# Nanobody replacements at the strand and helix surface of toxin RelE

The nanobody covers a surface of toxin RelE where a strand near the N-terminus lies beside helices. The strand offers backbone groups for hydrogen bonding, and the surface next to it mixes hydrophobic side chains with polar and charged ones. All structures and outcomes here are computed predictions, with nothing measured at the bench.

Target sequence: MDYKIKFLKNVTEKDLPSLPIKIESRVNKAIQERLTVDPVNLGEPLYHSFKGFRRLRVGDYRIMYCADTTKHEVTIVTIGHRDTIYEKALKVLKNHVFQ

Starting nanobody (VHH): QVQLQESGGGLVQPGGSLRLSCAASGFDIGSSFFYWVRQAPEKGLEWVSTILGSRSFTYYKDSVKGRFTVSRDNAKNTLYLQMNSLKPEDAAQYYCAKDSLSVVVINPDNFGFAYRGQGTQVTVSS

Computed backbone of the complex, before any changes:
């Protein structure tokens, strides 16, 4: 069953444009083919400061998202390199309320 | 005033091609996101494709993947939908649409768009 994919504004304005070209198509494919189909089983749950969020790995990059299985919605919070994604995510969560 | 104007529809045979245009005025299309949606007779609006971001990331409904290509030309402030290998099922009124929400839905099933044009008709003879 298809999940609706929502991007926060920082994802469309900053994260996606900053992806290396080699990773770009793989990230796009992972979102369209994996997160629309099975976001709960195909990503890993996160804990502590990121409880309720999940992570999908694409090479050295990570797609951080949350899934609402009742509404069949995935909200992508940030996309970034494994070394920086958690710092980016903290900034995003301080500045945004998920709707 | 923000306006979108679709054009390029017409009558084609199955397997044929059309290129739809969506001219924007009143704002720069820039790196904003847009949808192509369509409506066949007696049916609701159906999402076709989404284009977003400065590098024109694109998303497509499964039934049109590989046949349709969305693009933008910022110099002309115009969006395009190249439709190849057209099928009778593709016959519809086609619209380009823009939302002003702070959250982008790339495969929407709910169409409360802030802006859309009048549409352009695509007819595929069987």
């Amino acid at each position: 069953m298809d999940y609706k994919i929502k991007f926060l504004k920082n994802v469309t304005e900053k994260d996606l444009p900053s992806l290396p070209i080699k990773i770009e198509s793989r990230v796009n494919k992972a979102i369209q083919e994996r997160l629309t189909v099975d976001p709960v089983n195909l990503g890993e749950p996160l804990y502590h400061s990121f409880k309720g969020f999940r992570r999908l790995r694409v090479g050295d990059y990570r797609i951080m998202y949350c899934a609402d299985t009742t509404k069949h919605e995935v909200t992508i919070v940030t996309i970034g390199h494994r070394d920086t994604i958690y710092e980016k995510a903290l900034k995003v969560l301080k500045n945004h309320v998920f709707q | 005033q923000v306006q979108l104007q679709e054009s390029g529809g017409g009558l084609v045979q199955p397997g044929g091609s059309l290129r739809l245009s969506c001219a924007a005025s009143g704002f720069d299309i820039g790196s904003s996101f847009f949808y192509w949606v369509r409506q066949a007779p007696e049916k609701g609006l159906e999402w076709v494709s989404t284009i977003l971001g400065s590098r024109s990331f694109t998303y497509y409904k499964d039934s049109v993947k590989g046949r349709f290509t969305v693009s933008r030309d910022n110099a002309k402030n115009t969006l395009y939908l190249q439709m190849n290998s057209l099928k009778p099922e593709d016959a519809a009124q086609y619209y380009c649409a823009k939302d002003s929400l702070s959250v982008v839905v790339i495969n929407p099933d709910n169409f409360g768009f802030a802006y859309r044009g009048q549409g352009t008709q695509v007819t595929v003879s069987s």

Numbering runs sequentially along each chain and follows no antibody scheme. At the start, binder V104 and I106 in CDR3 pair backbone to backbone with target F7 and I5, while CDR2 meets target L16, E24, N28 and Q32. Each variant is made from, and compared with, the best design so far, called the parent.

## R55→L and S102→E

With R55→L in CDR2 and S102→E in CDR3, the nanobody is predicted to bind worse. In the parent, R55 has no stable target contact and S102 only grazes target F7 and K9. The variant has no reliable placement on the target, and those sparse contacts do not explain why. The starting design remains the parent.

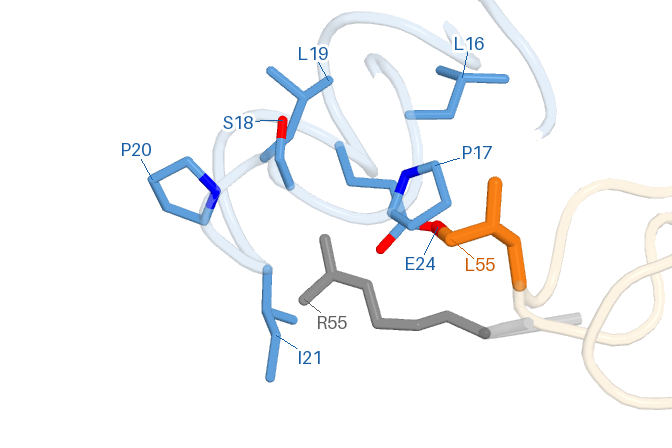
Binder R55→L near target L16, P17, L19 and E24, with the old side chain gray, the new one orange and target residues blue. These views use one predicted model apiece and draw its polar contacts as dashes; the description keeps to bonds found in a majority of the models.

## F33→A, L52→F and S54→R

Combining F33→A in CDR1 with L52→F and S54→R in CDR2 is expected to enhance affinity. Binder L52 touches only target L16, whereas F52 reaches F7, T12 and L16. The larger ring plausibly covers this mostly hydrophobic patch more fully. Positions 33 and 54 make no lasting contact before or after, though indirect contributions cannot be excluded. All three replacements are carried forward.

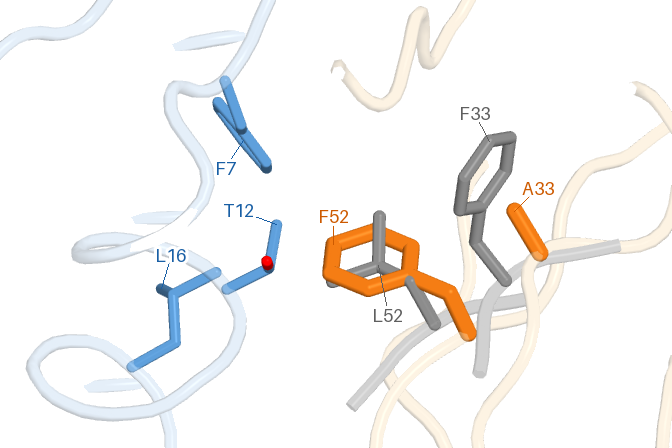
Binder L52→F and F33→A, shown with target F7, T12 and L16.

## F57→I and N107→I

The variant with F57→I in CDR2 and N107→I in CDR3 comes out far behind in the prediction. The parent's F57 lies against target L16, P17 and E24, while its N107 touches target K4 and hydrogen-bonds to the backbone of Y3 and I5. Isoleucine offers neither a flat ring nor a polar amide, so both loops may lose their hold. No dependable complex emerges, and the parent stays.

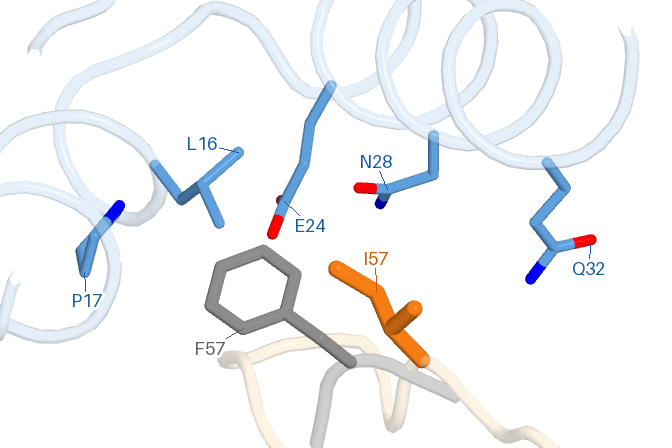
Binder F57→I beside target L16, P17, E24, N28 and Q32.

## F52→M, F57→L and Y59→R

Together, the CDR2 replacements F52→M, F57→L and Y59→R are predicted to be strongly deleterious. In the parent, F52 and F57 both touch target L16, and Y59 rests on target F7, N28 and Q32, with a hydrogen bond to N28. Exchanging these rings for more flexible side chains probably dismantles a broad packing surface. The variant's position is too uncertain to assign new contacts, and it is dropped.

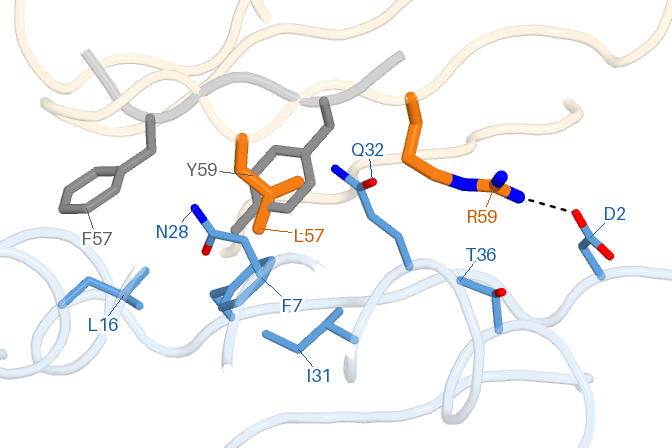
Binder F57→L and Y59→R, with target residues including F7, L16, N28 and Q32.

## I106→F and N107→V

Making I106→F and N107→V in CDR3 is expected to reduce affinity sharply. Binder I106 pairs with the backbone of target I5 and sets its side chain against I5 and F7. Phenylalanine may fit that space poorly, while valine lacks the amide that lets asparagine at 107 bond to a target backbone. These remain inferences, since the variant finds no convincing binding mode. The parent is unchanged.

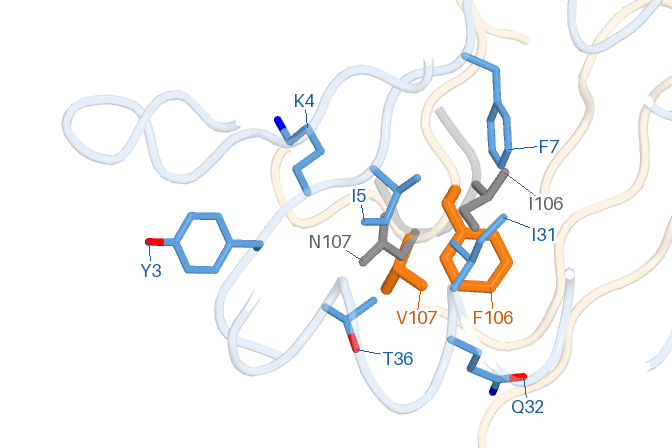
Binder I106→F and N107→V near target Y3, K4, I5 and F7.

## F57→K, Y59→V and D109→G

A nanobody carrying F57→K, Y59→V and D109→G is predicted to bind much worse. In CDR2, it gives up the ring over target L16 and P17 and the tyrosine that bonds to target N28. In CDR3, it gives up the carboxylate that forms a salt bridge with target K4. Any of these losses could matter, and there is no trustworthy new arrangement to inspect. None of the replacements is kept.

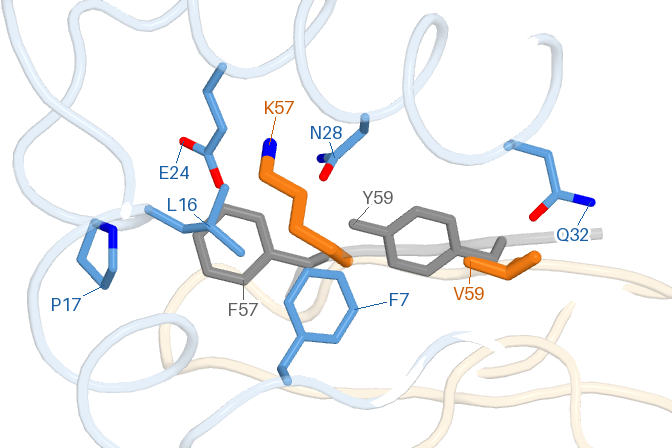
Binder F57→K and Y59→V with target F7, L16, P17, E24, N28 and Q32.

## F57→Y and P108→S

The pair F57→Y in CDR2 and P108→S in CDR3 comes out ahead in the prediction. Y57 keeps a ring against target L16 and E24 and adds a hydrogen bond to the L16 backbone, though it no longer touches P17. S108 meets target K4, where proline had no steady contact.

Elsewhere, binder V104 gains packing against target F7 as F52 loses it. Binder N107 loses its bond to the target I5 backbone, and D109 its salt bridge with target K4, so those interactions appear dispensable here. Removing proline may let CDR3 settle differently, but neither replacement is tested alone. This variant becomes the parent.

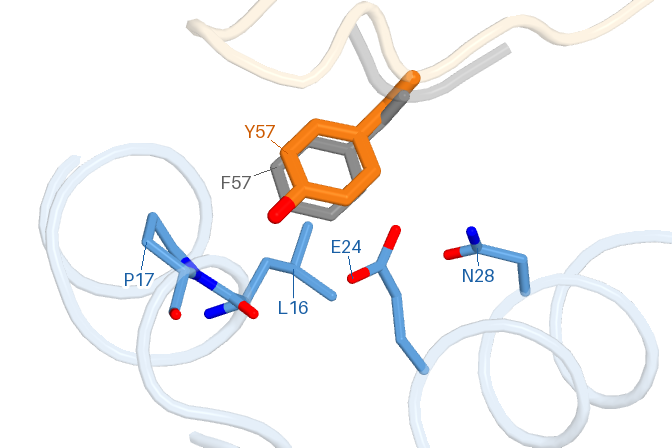
Binder F57→Y alongside target L16, P17, E24 and N28.

## R55→N and I106→M

R55→N with I106→M is expected to reduce affinity greatly. In this parent, R55 engages the target, forming a salt bridge with E24 and hydrogen bonds to the backbone of L16 and P17. Asparagine is shorter and uncharged, so it is unlikely to do both jobs. Flexible methionine may also sit less snugly than I106 against target I5 and F7. The variant cannot be placed with confidence and is set aside.

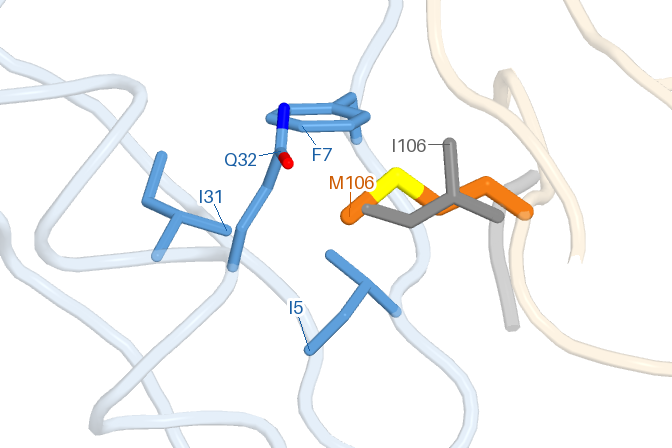
Binder I106→M near target I5, F7, I31 and Q32.

## R55→W and I106→T

At the same positions, R55→W and I106→T are predicted to be highly deleterious. Tryptophan has no positive charge to offer target E24. Threonine keeps isoleucine's branching but is smaller and brings a hydroxyl toward hydrophobic target I5 and F7. Lost charge pairing and poorer packing are both plausible, although the variant's bound geometry is unresolved. The parent stays.

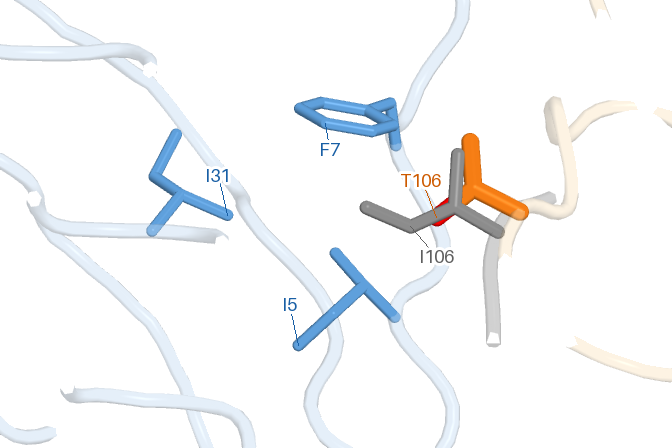
Binder I106→T with target I5, F7 and I31.

## Y57→R, V103→P and S108→Q

Introducing Y57→R, V103→P and S108→Q leaves the design far behind in the prediction. The parent's Y57 covers target L16 and E24, its V103 touches target F7 and L8, and its S108 touches target K4. Arginine removes the ring, proline may distort CDR3 just before the paired strand, and glutamine needs more room than serine. With no reliable complex, these explanations cannot be separated. The variant is discarded.

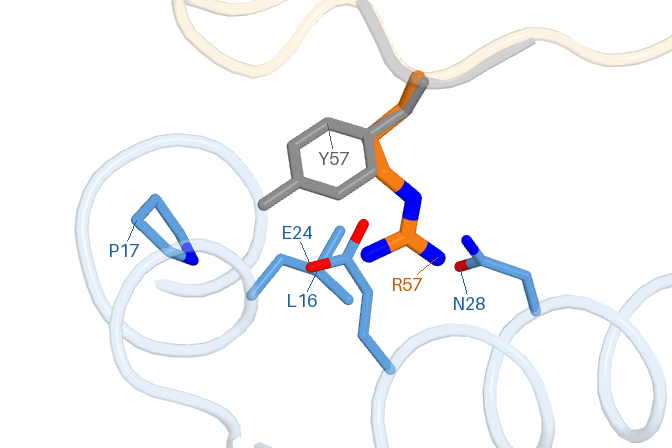
Binder Y57→R, with the variant laid onto the parent's pose, near target L16, P17, E24 and N28.

## S56→I and Y57→F

The neighboring CDR2 replacements S56→I and Y57→F are predicted to be beneficial. Restoring phenylalanine gives up the hydrogen bond to the target L16 backbone and recovers contact with P17, while keeping L16 and E24. Position 56 has no persistent target contact as either residue, so any effect of isoleucine may be indirect. The result suggests that the tyrosine hydroxyl is optional, without establishing which ring is preferable. Both replacements enter the new parent.

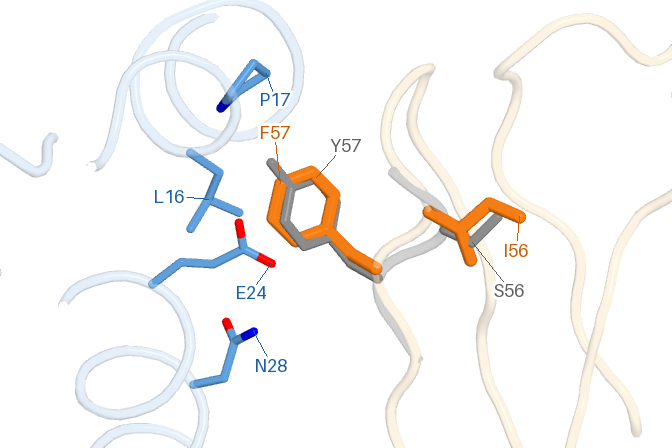
Binder Y57→F and S56→I, shown with target L16, P17, E24 and N28.

## V104→A and S108→R

With V104→A and S108→R in CDR3, the design is predicted to bind worse. A104 retains backbone pairing and packing with target F7 but no longer reaches T12, and R108 loses serine's contact with target K4. Alanine seems too small, and arginine may be repelled by that lysine.

Nearby, binder V105 leaves target K4 and binder N107 leaves target T36. New contacts, from binder S102 to target K9 and from N107 and D109 to target K4, apparently do not compensate. The parent is retained.

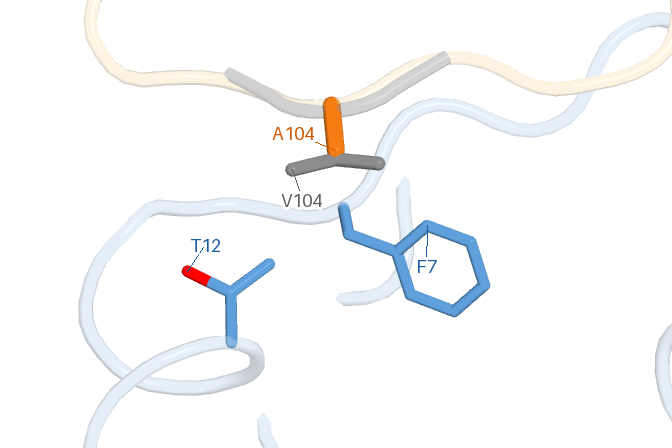
Binder V104→A beside target F7 and T12.

## F34→M and F57→S

F34→M in CDR1 and F57→S in CDR2 are together expected to reduce affinity. S57 hydrogen-bonds to target E24 but loses the ring's packing across L16, P17 and E24, which looks like a poor exchange. Position 34 makes no steady contact in either form, though it could affect the nanobody's own structure. Neither replacement is kept.

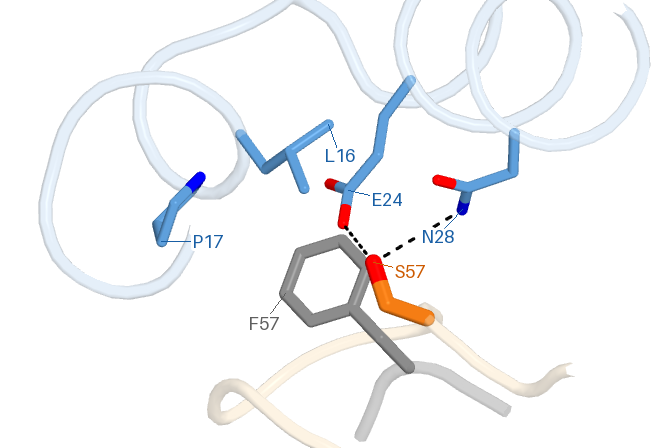
Binder F57→S near target L16, P17, E24 and N28.

## F57→N and V104→L

The prediction puts the variant with F57→N and V104→L far behind. N57 forms hydrogen bonds with target E24 and N28 but leaves L16 and P17. L104 keeps valine's backbone bond to target F7 and its packing on F7 and T12. The contacts therefore point toward the missing ring, although leucine's extra bulk may carry a cost they do not reveal. The parent stands.

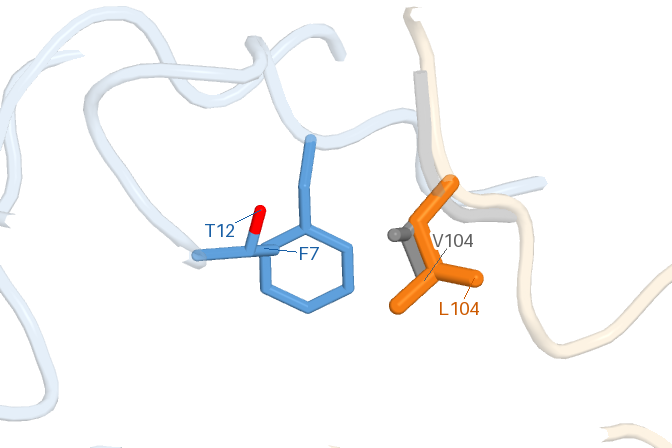
Binder V104→L with target F7 and T12.

## F57→S, V103→I and V105→T

The combination of F57→S, V103→I and V105→T is predicted to be deleterious. Serine again trades ring packing for a hydrogen bond to target E24. In CDR3, I103 touches target K6 where valine touched L8, and T105 preserves the contact with target K4. Both variants containing S57 fall behind, which implicates it without isolating it. The parent is unchanged.

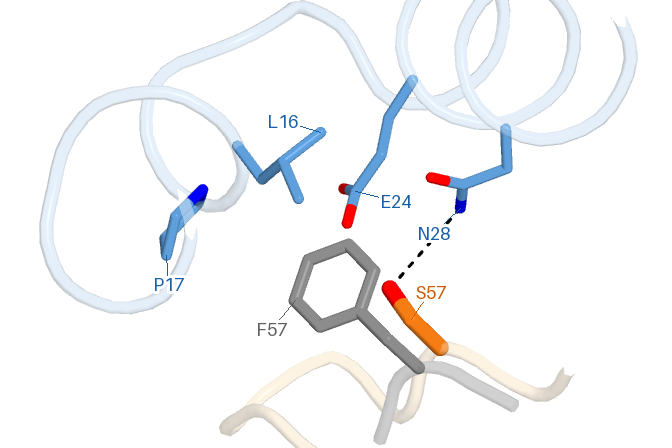
Target L16, P17, E24 and N28 around binder F57→S.

## R55→Y and Y59→P

After R55→Y and Y59→P in CDR2, the nanobody is predicted to bind far worse. The parent's R55 pairs with target E24 and now bonds to the L19 backbone, and tyrosine cannot supply that salt bridge. Proline removes the Y59 side chain from target F7, N28 and Q32 and may also bend the binder's backbone. No credible bound arrangement is found, and the variant is dropped.

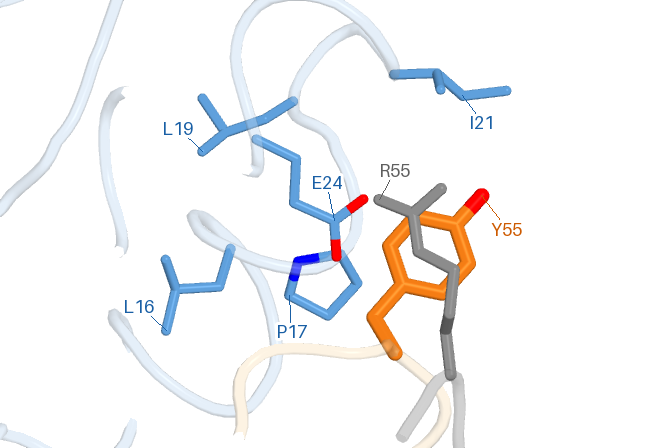
Binder R55→Y near target L16, P17, L19, I21 and E24.

## F57→P, Y59→F and S108→T

F57→P, Y59→F and S108→T are jointly expected to reduce affinity by a wide margin. P57 touches target E24 but not L16 or P17. F59 keeps tyrosine's packing but lacks its hydrogen bond to target N28, while T108 still meets target K4.

Binder I56 now touches target L16 and P17, binder F52 shifts from target L16 to F7, and binder V104 loses its packing on F7. This rearrangement seems unable to make up for the lost ring and hydroxyl. The parent is kept.

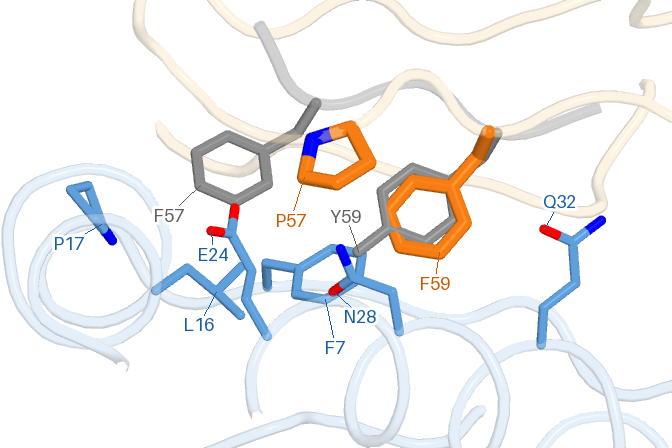
Binder Y59→F and F57→P with target F7, L16, P17, E24, N28 and Q32.

## The design with F33→A, L52→F, S54→R, S56→I and P108→S

The best design overall is the parent produced by S56→I and Y57→F. It carries F33→A, L52→F, S54→R, S56→I and P108→S, with position 57 back at its original phenylalanine. It is predicted to bind far better than the starting nanobody, and confidence in its modelled interface is moderate.

Final sequence: QVQLQESGGGLVQPGGSLRLSCAASGFDIGSSAFYWVRQAPEKGLEWVSTIFGRRIFTYYKDSVKGRFTVSRDNAKNTLYLQMNSLKPEDAAQYYCAKDSLSVVVINSDNFGFAYRGQGTQVTVSS

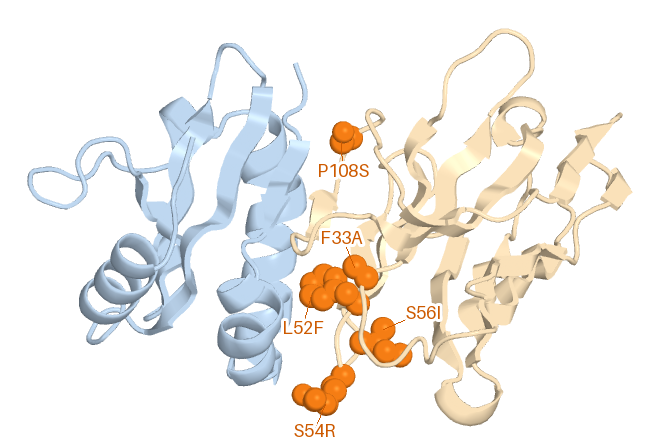
The whole final complex, with the target pale blue, the binder pale orange and side chains that differ from the start as orange spheres.

## What RelE wants from a binder

Along the target strand, the predictions favor a CDR3 that combines backbone pairing with compact, branched hydrophobic side chains. Binder V104 pairs with target F7 and reaches T12, while binder I106 pairs with target I5 and fits against I5, F7 and Q32. Small polar residues follow, with N107 bonding to the target Y3 backbone and S108 lying beside target K4.

Over the helices, they favor an aromatic CDR2: F52 on target T12 and L16, phenylalanine or tyrosine at 57 on target L16 and E24, and Y59 on target F7, N28 and Q32 with its hydrogen bond intact. Binder R55 adds a long, positively charged partner for target E24.

Because replacements always come in groups, these preferences are inferred. Within that limit, the predictions argue against a nonaromatic residue at 57 even when it gains hydrogen bonds, against removing the charge at 55 or the tyrosine at 59, and against reshaping the side chains at 104 and 106. They also disfavor hydrophobic residues at 107, long side chains at 108, and proline at 57, 59 or 103.